User: What chemical problem does this site on the cyclic nucleotide-binding domain-containing protein from Desulfuromonadales pose for a 66-residue minibinder?

The target is: MNRLPADVCARMKNDLRFFRFLSEADTAILAPYFLCRQTSAGDVLWTEGDPATVAAFVMSGKIEEKKNTEFEGRQVVVGVYTQGSVIGEFSLIDGLPRAVTAVCLEDAQLLLLPKEKLDQLLVDHPEIGIKLLKGVLLTLSIRLRKSFDRLASIF

The starting binder is: SDKITEEDAKIFREILKKLAKMIRKLGADAPELIEFLEEEIEEYKDYPKVVELIKELIQFIEEASQ

Expert: The site is mostly helical and mixes oily side chains, such as target I130, L133 and L137, with charged ones, such as D94, D119 and K134. A binder must cover the former without stranding the latter away from water or a partner. All structures and binding effects here are computed, not measured.

User: What happens with I4R and R24W together?

Expert: Binder I4, in the opening loop, rests on target I130. Binder R24, in helix 1, touches target F90 and L96, forms a salt bridge with D94 and hydrogen-bonds to the P97 backbone. The design ranks worse than the start and has no reliable placement. Charge beside an oily patch or the loss of arginine's polar bonds could be responsible.

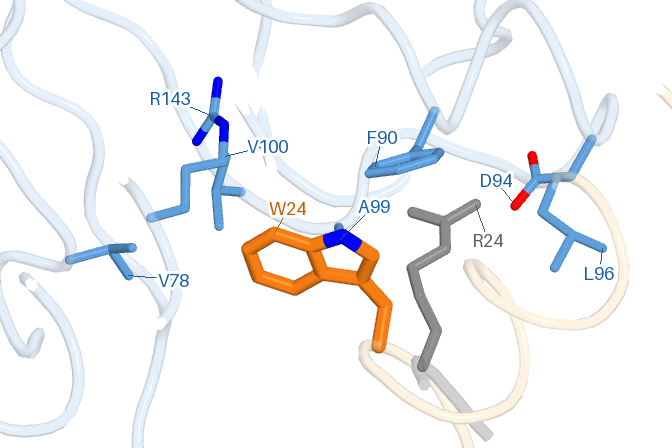
R24W is shown near target F90, D94, L96 and R143, with the old side chain gray, the new one orange and target residues blue. The close-ups each come from a single predicted structure, whose polar contacts are dashed; the text counts only contacts that most of the models share.

User: And K21Y?

Expert: Binder K21, in helix 1, lies against target D94. Predicted affinity is essentially unchanged, so the start remains the running best. The tyrosine only grazes target L96, suggesting a peripheral position.

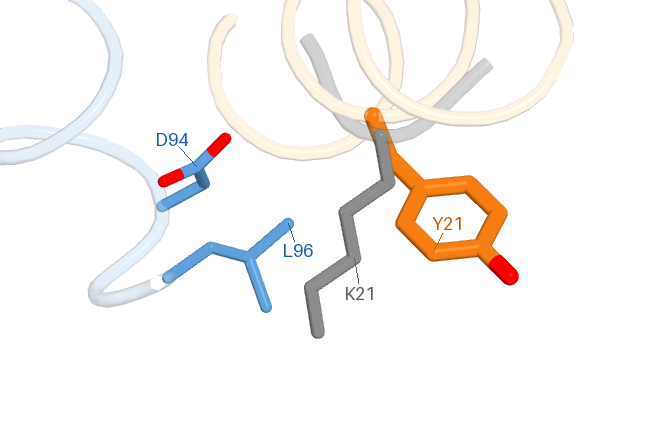
K21Y is shown with target D94 and L96.

User: What about S65V?

Expert: Binder S65, at the end of helix 3, meets target F148. The design scores level with the start and is not kept. Valine finds no lasting partner, so the serine's contact seems to matter little.

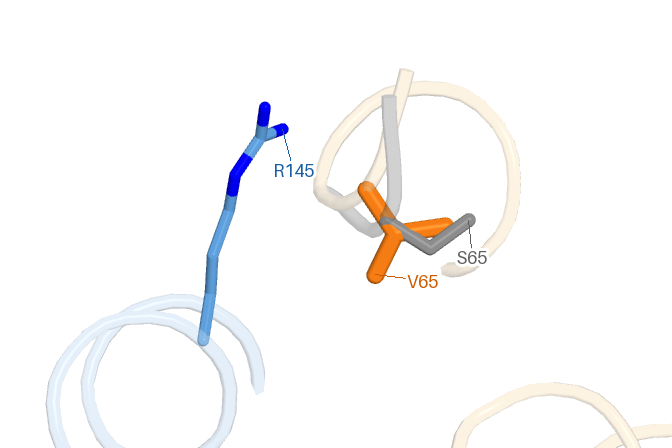
S65V is shown near target R145, with the old binder laid onto the new pose.

User: What does E35Q do?

Expert: Binder E35, in helix 2, has no consistent target contact. The calculation is indifferent, and the start stays. Glutamine also keeps clear of the target, probably why removing the charge goes unnoticed.

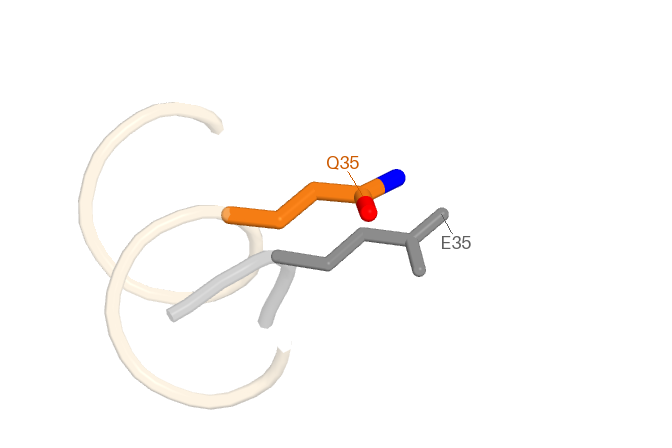
E35Q is shown, with no target residue close enough to draw.

User: How about A20I with A30L?

Expert: Binder A20, in helix 1, touches target F90 and D94, while A30, in helix 2, touches F148. Predicted affinity rises, and this becomes the running best. Binder I20 meets target F90 and I93, L30 has no stable contact, and R24 loses its backbone hydrogen bond. Isoleucine plausibly fills oily space that alanine leaves open, though neither swap is tested alone.

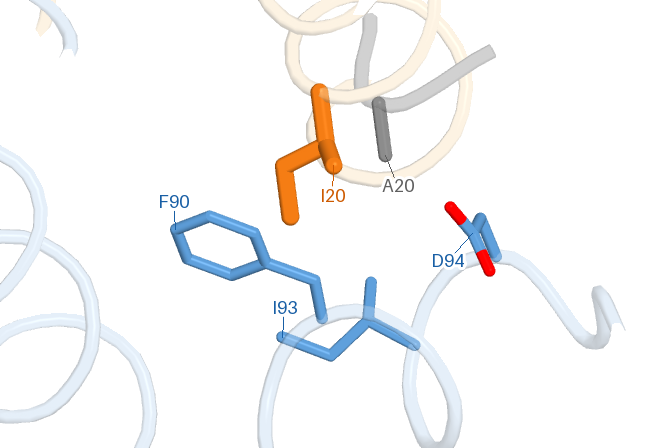
A20I is shown with target F90, I93 and D94.

User: What comes of R24E with I61V?

Expert: Binder R24 still pairs with target D94, and I61, in helix 3, has no regular partner. The design scores above the running best and replaces it. Binder E24 forms a salt bridge with target R143, despite the like charge of D94 nearby. Binder V61 brushes target L144 and F148, and I20 reaches L140. The new charge pair or a closer fit may help, but the credit cannot be divided.

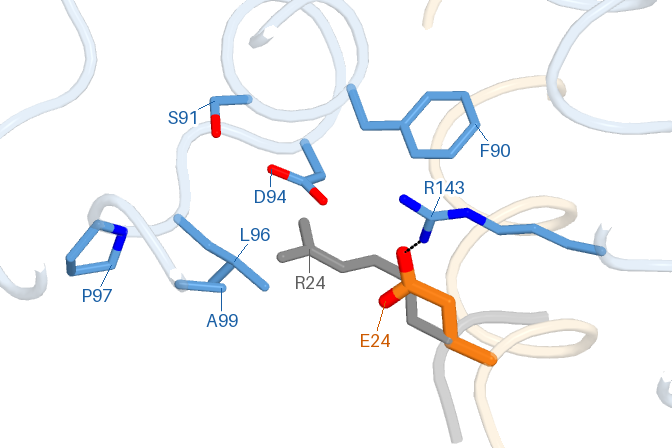
R24E is shown with target F90, D94, L96 and R143.

User: And F12Q with D29G?

Expert: Binder F12, in helix 1, lies against target I130, L133 and K134, while loop residue D29 skims F148 and L151. The pair is strongly disfavored by the calculation and dropped. No dependable pose emerges. Replacing an aromatic ring with a polar amide on an oily surface is a likely cost, though glycine may also loosen the loop.

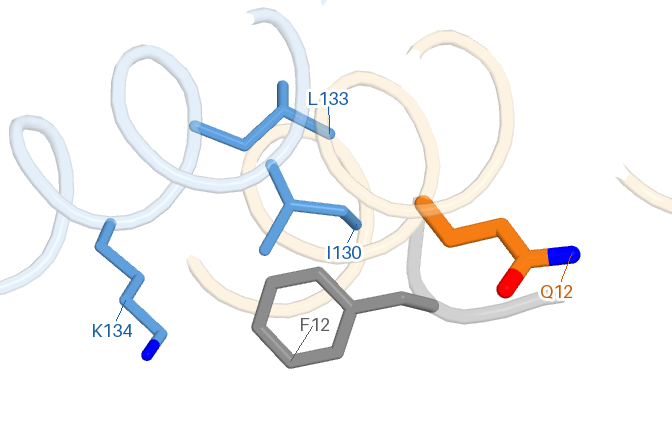
F12Q is shown by target I130, L133 and K134, with the variant laid onto the earlier design's pose.

User: What about T5V with V61L?

Expert: Binder T5, in the opening loop, lightly touches target P126, as V61 does L144 and F148. This design ranks far worse, leaving the running best in place. Binder V5 still grazes target P126, but L61 loses touch, and binder contacts with target R143, L144 and S147 disappear. Leucine may shift how the helices sit, although the swap at 5 could contribute.

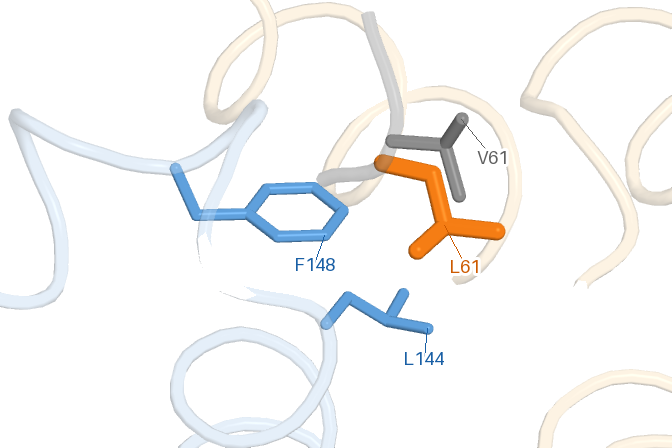
V61L is shown with target L144 and F148.

User: How do E6L and L16G fare?

Expert: Both are in helix 1, with binder E6 against target V123 and L16 against L133. Predicted affinity falls, and neither is kept. Binder L6 adds target L122, but G16 only skims I93 and L137, and the salt bridge from E24 to target R143 disappears. Glycine removes oily bulk and tends to destabilize helices, which may outweigh any gain at 6.

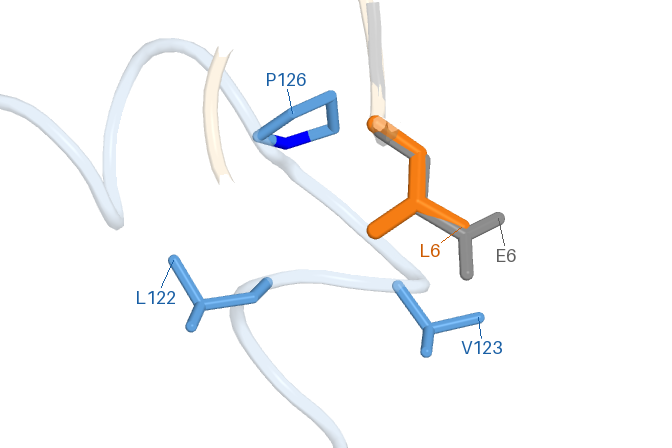
E6L is shown with target L122, V123 and P126.

User: And E56D with L57F?

Expert: In helix 3, binder E56 forms a salt bridge with target K134, and L57 rests on L137. The design scores below the running best and is set aside. Binder F57 still meets target L137, but D56 loses the bridge. Aspartate is probably too short, though the ring's bulk may also cost something.

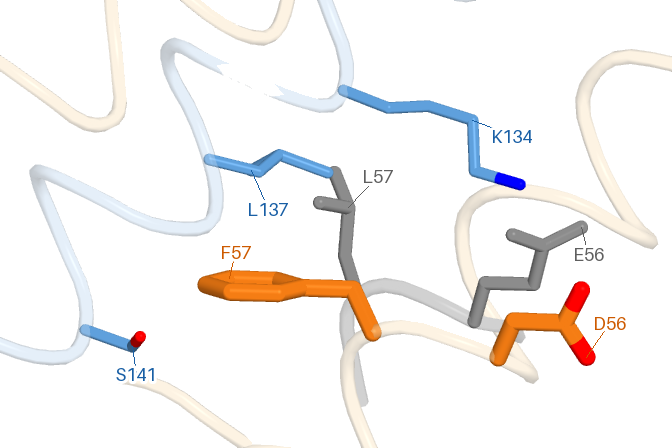
L57F and E56D are shown with target K134, L137 and S141.

User: What does F60Y do?

Expert: Binder F60, in helix 3, nestles among target L137, L140, S141 and L144. Predicted affinity falls sharply, so phenylalanine stays. Of those partners, tyrosine keeps only L137, and binder I20 loses target L140. The added hydroxyl may fit poorly in this largely oily pocket and displace the ring.

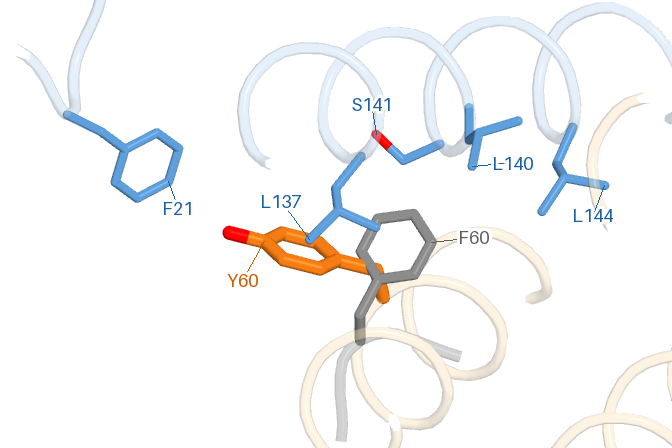
F60Y is shown with target F21, L137, L140, S141 and L144.

User: What about E56I?

Expert: This replaces the binder glutamate paired with target K134. The design ranks far worse and is discarded, and its position on the target is uncertain. Isoleucine cannot form a salt bridge, so this design and the one with aspartate both suggest a need for negative charge with enough reach.

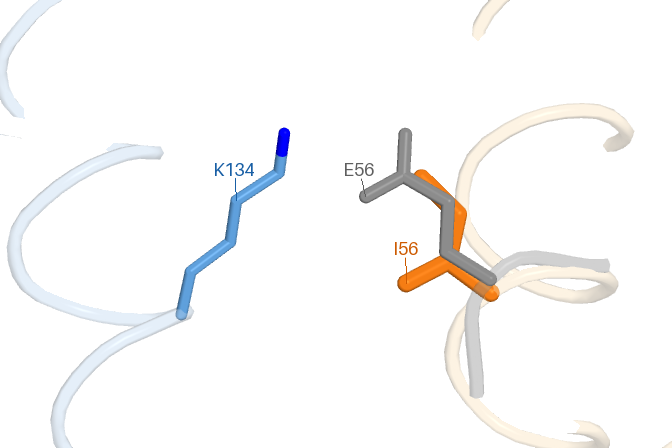
E56I is shown with target K134.

User: And I4G?

Expert: Binder I4 now touches target P126, E127 and I130. The swap is disfavored by the calculation and not carried forward. Glycine makes no lasting contact, and although binder T5 and E6 gain contacts nearby, F12 loses target I130. The loop probably needs a side chain here to settle against the target.

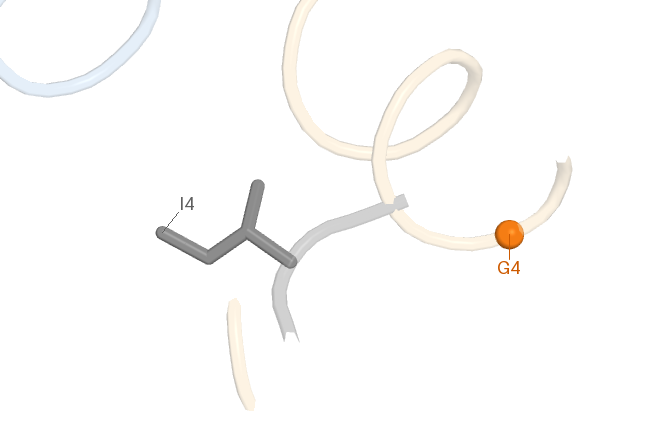
I4G is shown with the old binder laid onto the new pose and no target residue close enough to draw.

User: What happens with G27V?

Expert: Binder G27, in the loop after helix 1, has no persistent target contact. The design scores far below the running best, so glycine stays. Valine merely brushes target S147, which does not explain the drop. The turn may need a backbone shape that glycine adopts easily and branched valine resists.

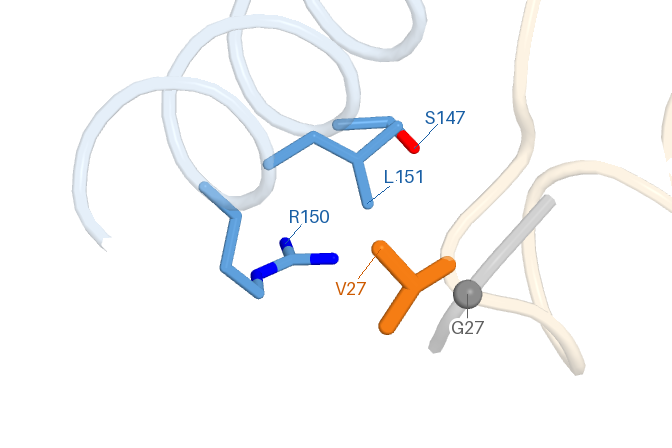
G27V is shown with target S147, R150 and L151.

User: How about A64G?

Expert: Binder A64, late in helix 3, sits against target L144. Predicted affinity falls steeply, and alanine is retained. Glycine makes only glancing contact with target L144, R145 and F148. The methyl group likely both fills a small space and steadies the helix.

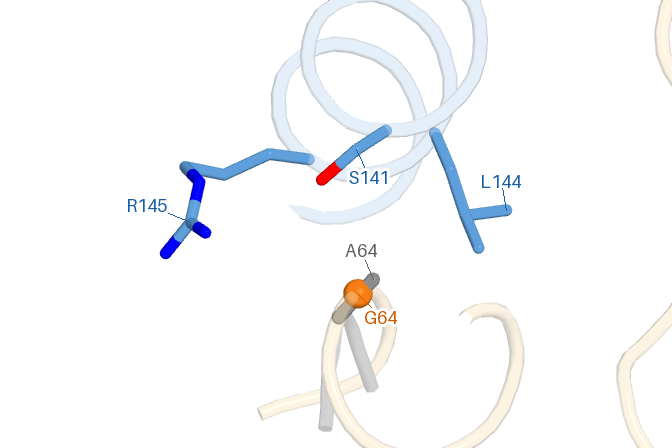
A64G is shown with target S141, L144 and R145.

User: What does F60W do?

Expert: It replaces the binder ring lying among target L137, L140, S141 and L144. The calculation favors it, making this the running best. Tryptophan keeps those contacts and adds a hydrogen bond to target S141. Its ring NH seems to sit where a polar group can be satisfied, whereas tyrosine's hydroxyl projects from the ring's tip and finds no such bond.

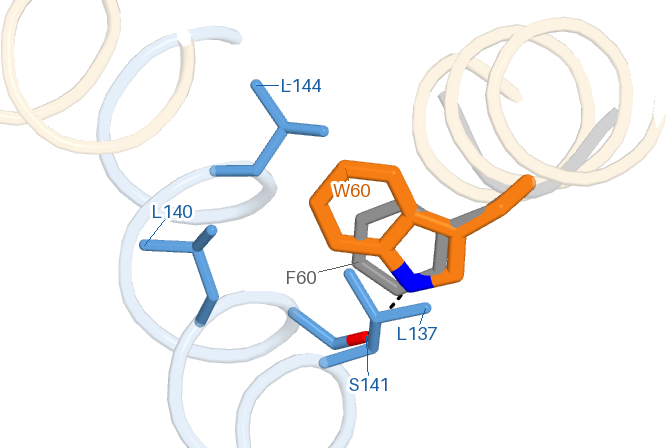
F60W is shown with target L137, L140, S141 and L144.

User: And I4P?

Expert: Binder I4 is the loop residue against target P126, E127 and I130. The design ranks better and takes over as the running best. Proline retains target E127 and I130, and binder A9 gains L122. Unlike glycine or arginine, proline offers compact nonpolar surface while restricting the backbone, which may hold the loop in place.

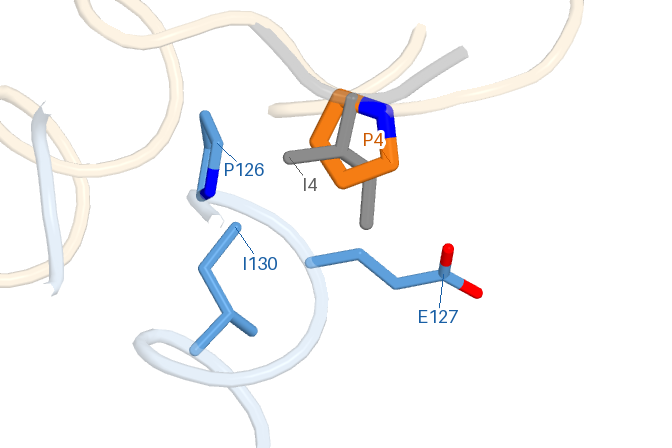
I4P is shown with target P126, E127 and I130.

User: What about R13Y?

Expert: Binder R13, in helix 1, hydrogen-bonds to the target L92 backbone and forms a salt bridge with D119, near the like-charged K115. The design scores far below the running best, so arginine stays. Tyrosine keeps the hydrogen bond and touches target L92, L118, L122 and L133, but the bridge is gone, and binder I23 and W60 lose target L140. The added oily contact apparently cannot offset those losses.

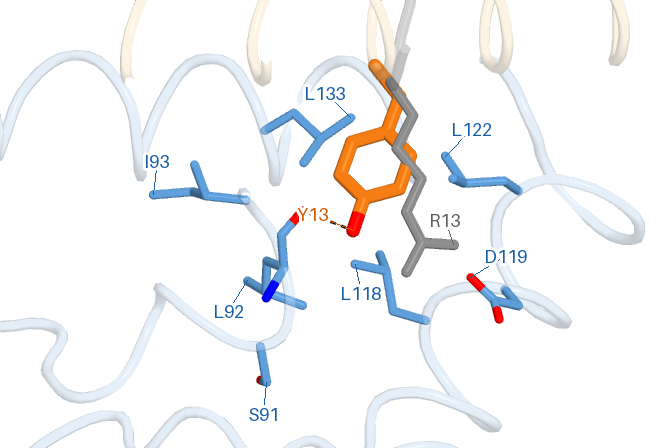
R13Y is shown with target L92, L118, D119, L122 and L133.

User: Which design is best overall?

Expert: The one carrying I4P, A20I, R24E, A30L, F60W and I61V. It ranks far better than the start and has a confidently predicted interface.

Its sequence is: SDKPTEEDAKIFREILKKLIKMIEKLGADLPELIEFLEEEIEEYKDYPKVVELIKELIQWVEEASQ

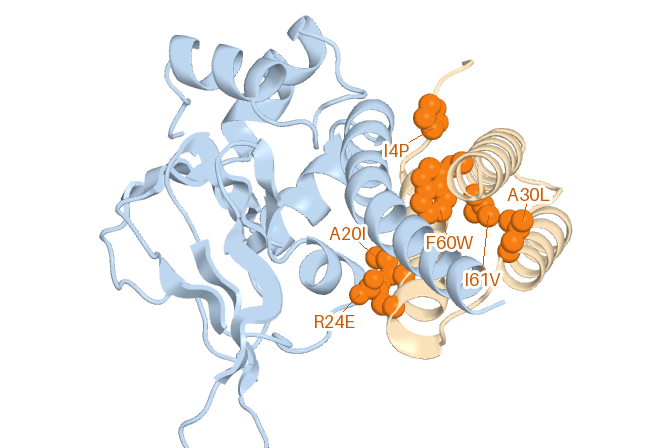
The final complex has the target pale blue, the binder pale orange and the side chains that differ from the start as orange spheres.

User: So what does this target want from a binder?

Expert: The predictions favor a well-fitted nonpolar face with specific polar partners. Binder F12 and L16 cover the area around target L133, I20 fills the space by F90, I93 and L140, and L57 meets L137, though each is varied only alongside another swap. Single swaps support tryptophan at 60, which combines oily contact with a hydrogen bond to target S141, alanine over glycine at 64 and proline at 4.

For charge, they favor binder arginine at 13 for target D119, glutamate at 56 for K134 and, less certainly, glutamate at 24 for R143. Binder positions 21, 35 and 65 tolerate the swaps tried.

The calculation disfavors trading the salt bridges at binder 13 and 56 for oily bulk, placing tyrosine at 60, putting valine in the turn at 27, and cutting contact residues back to glycine.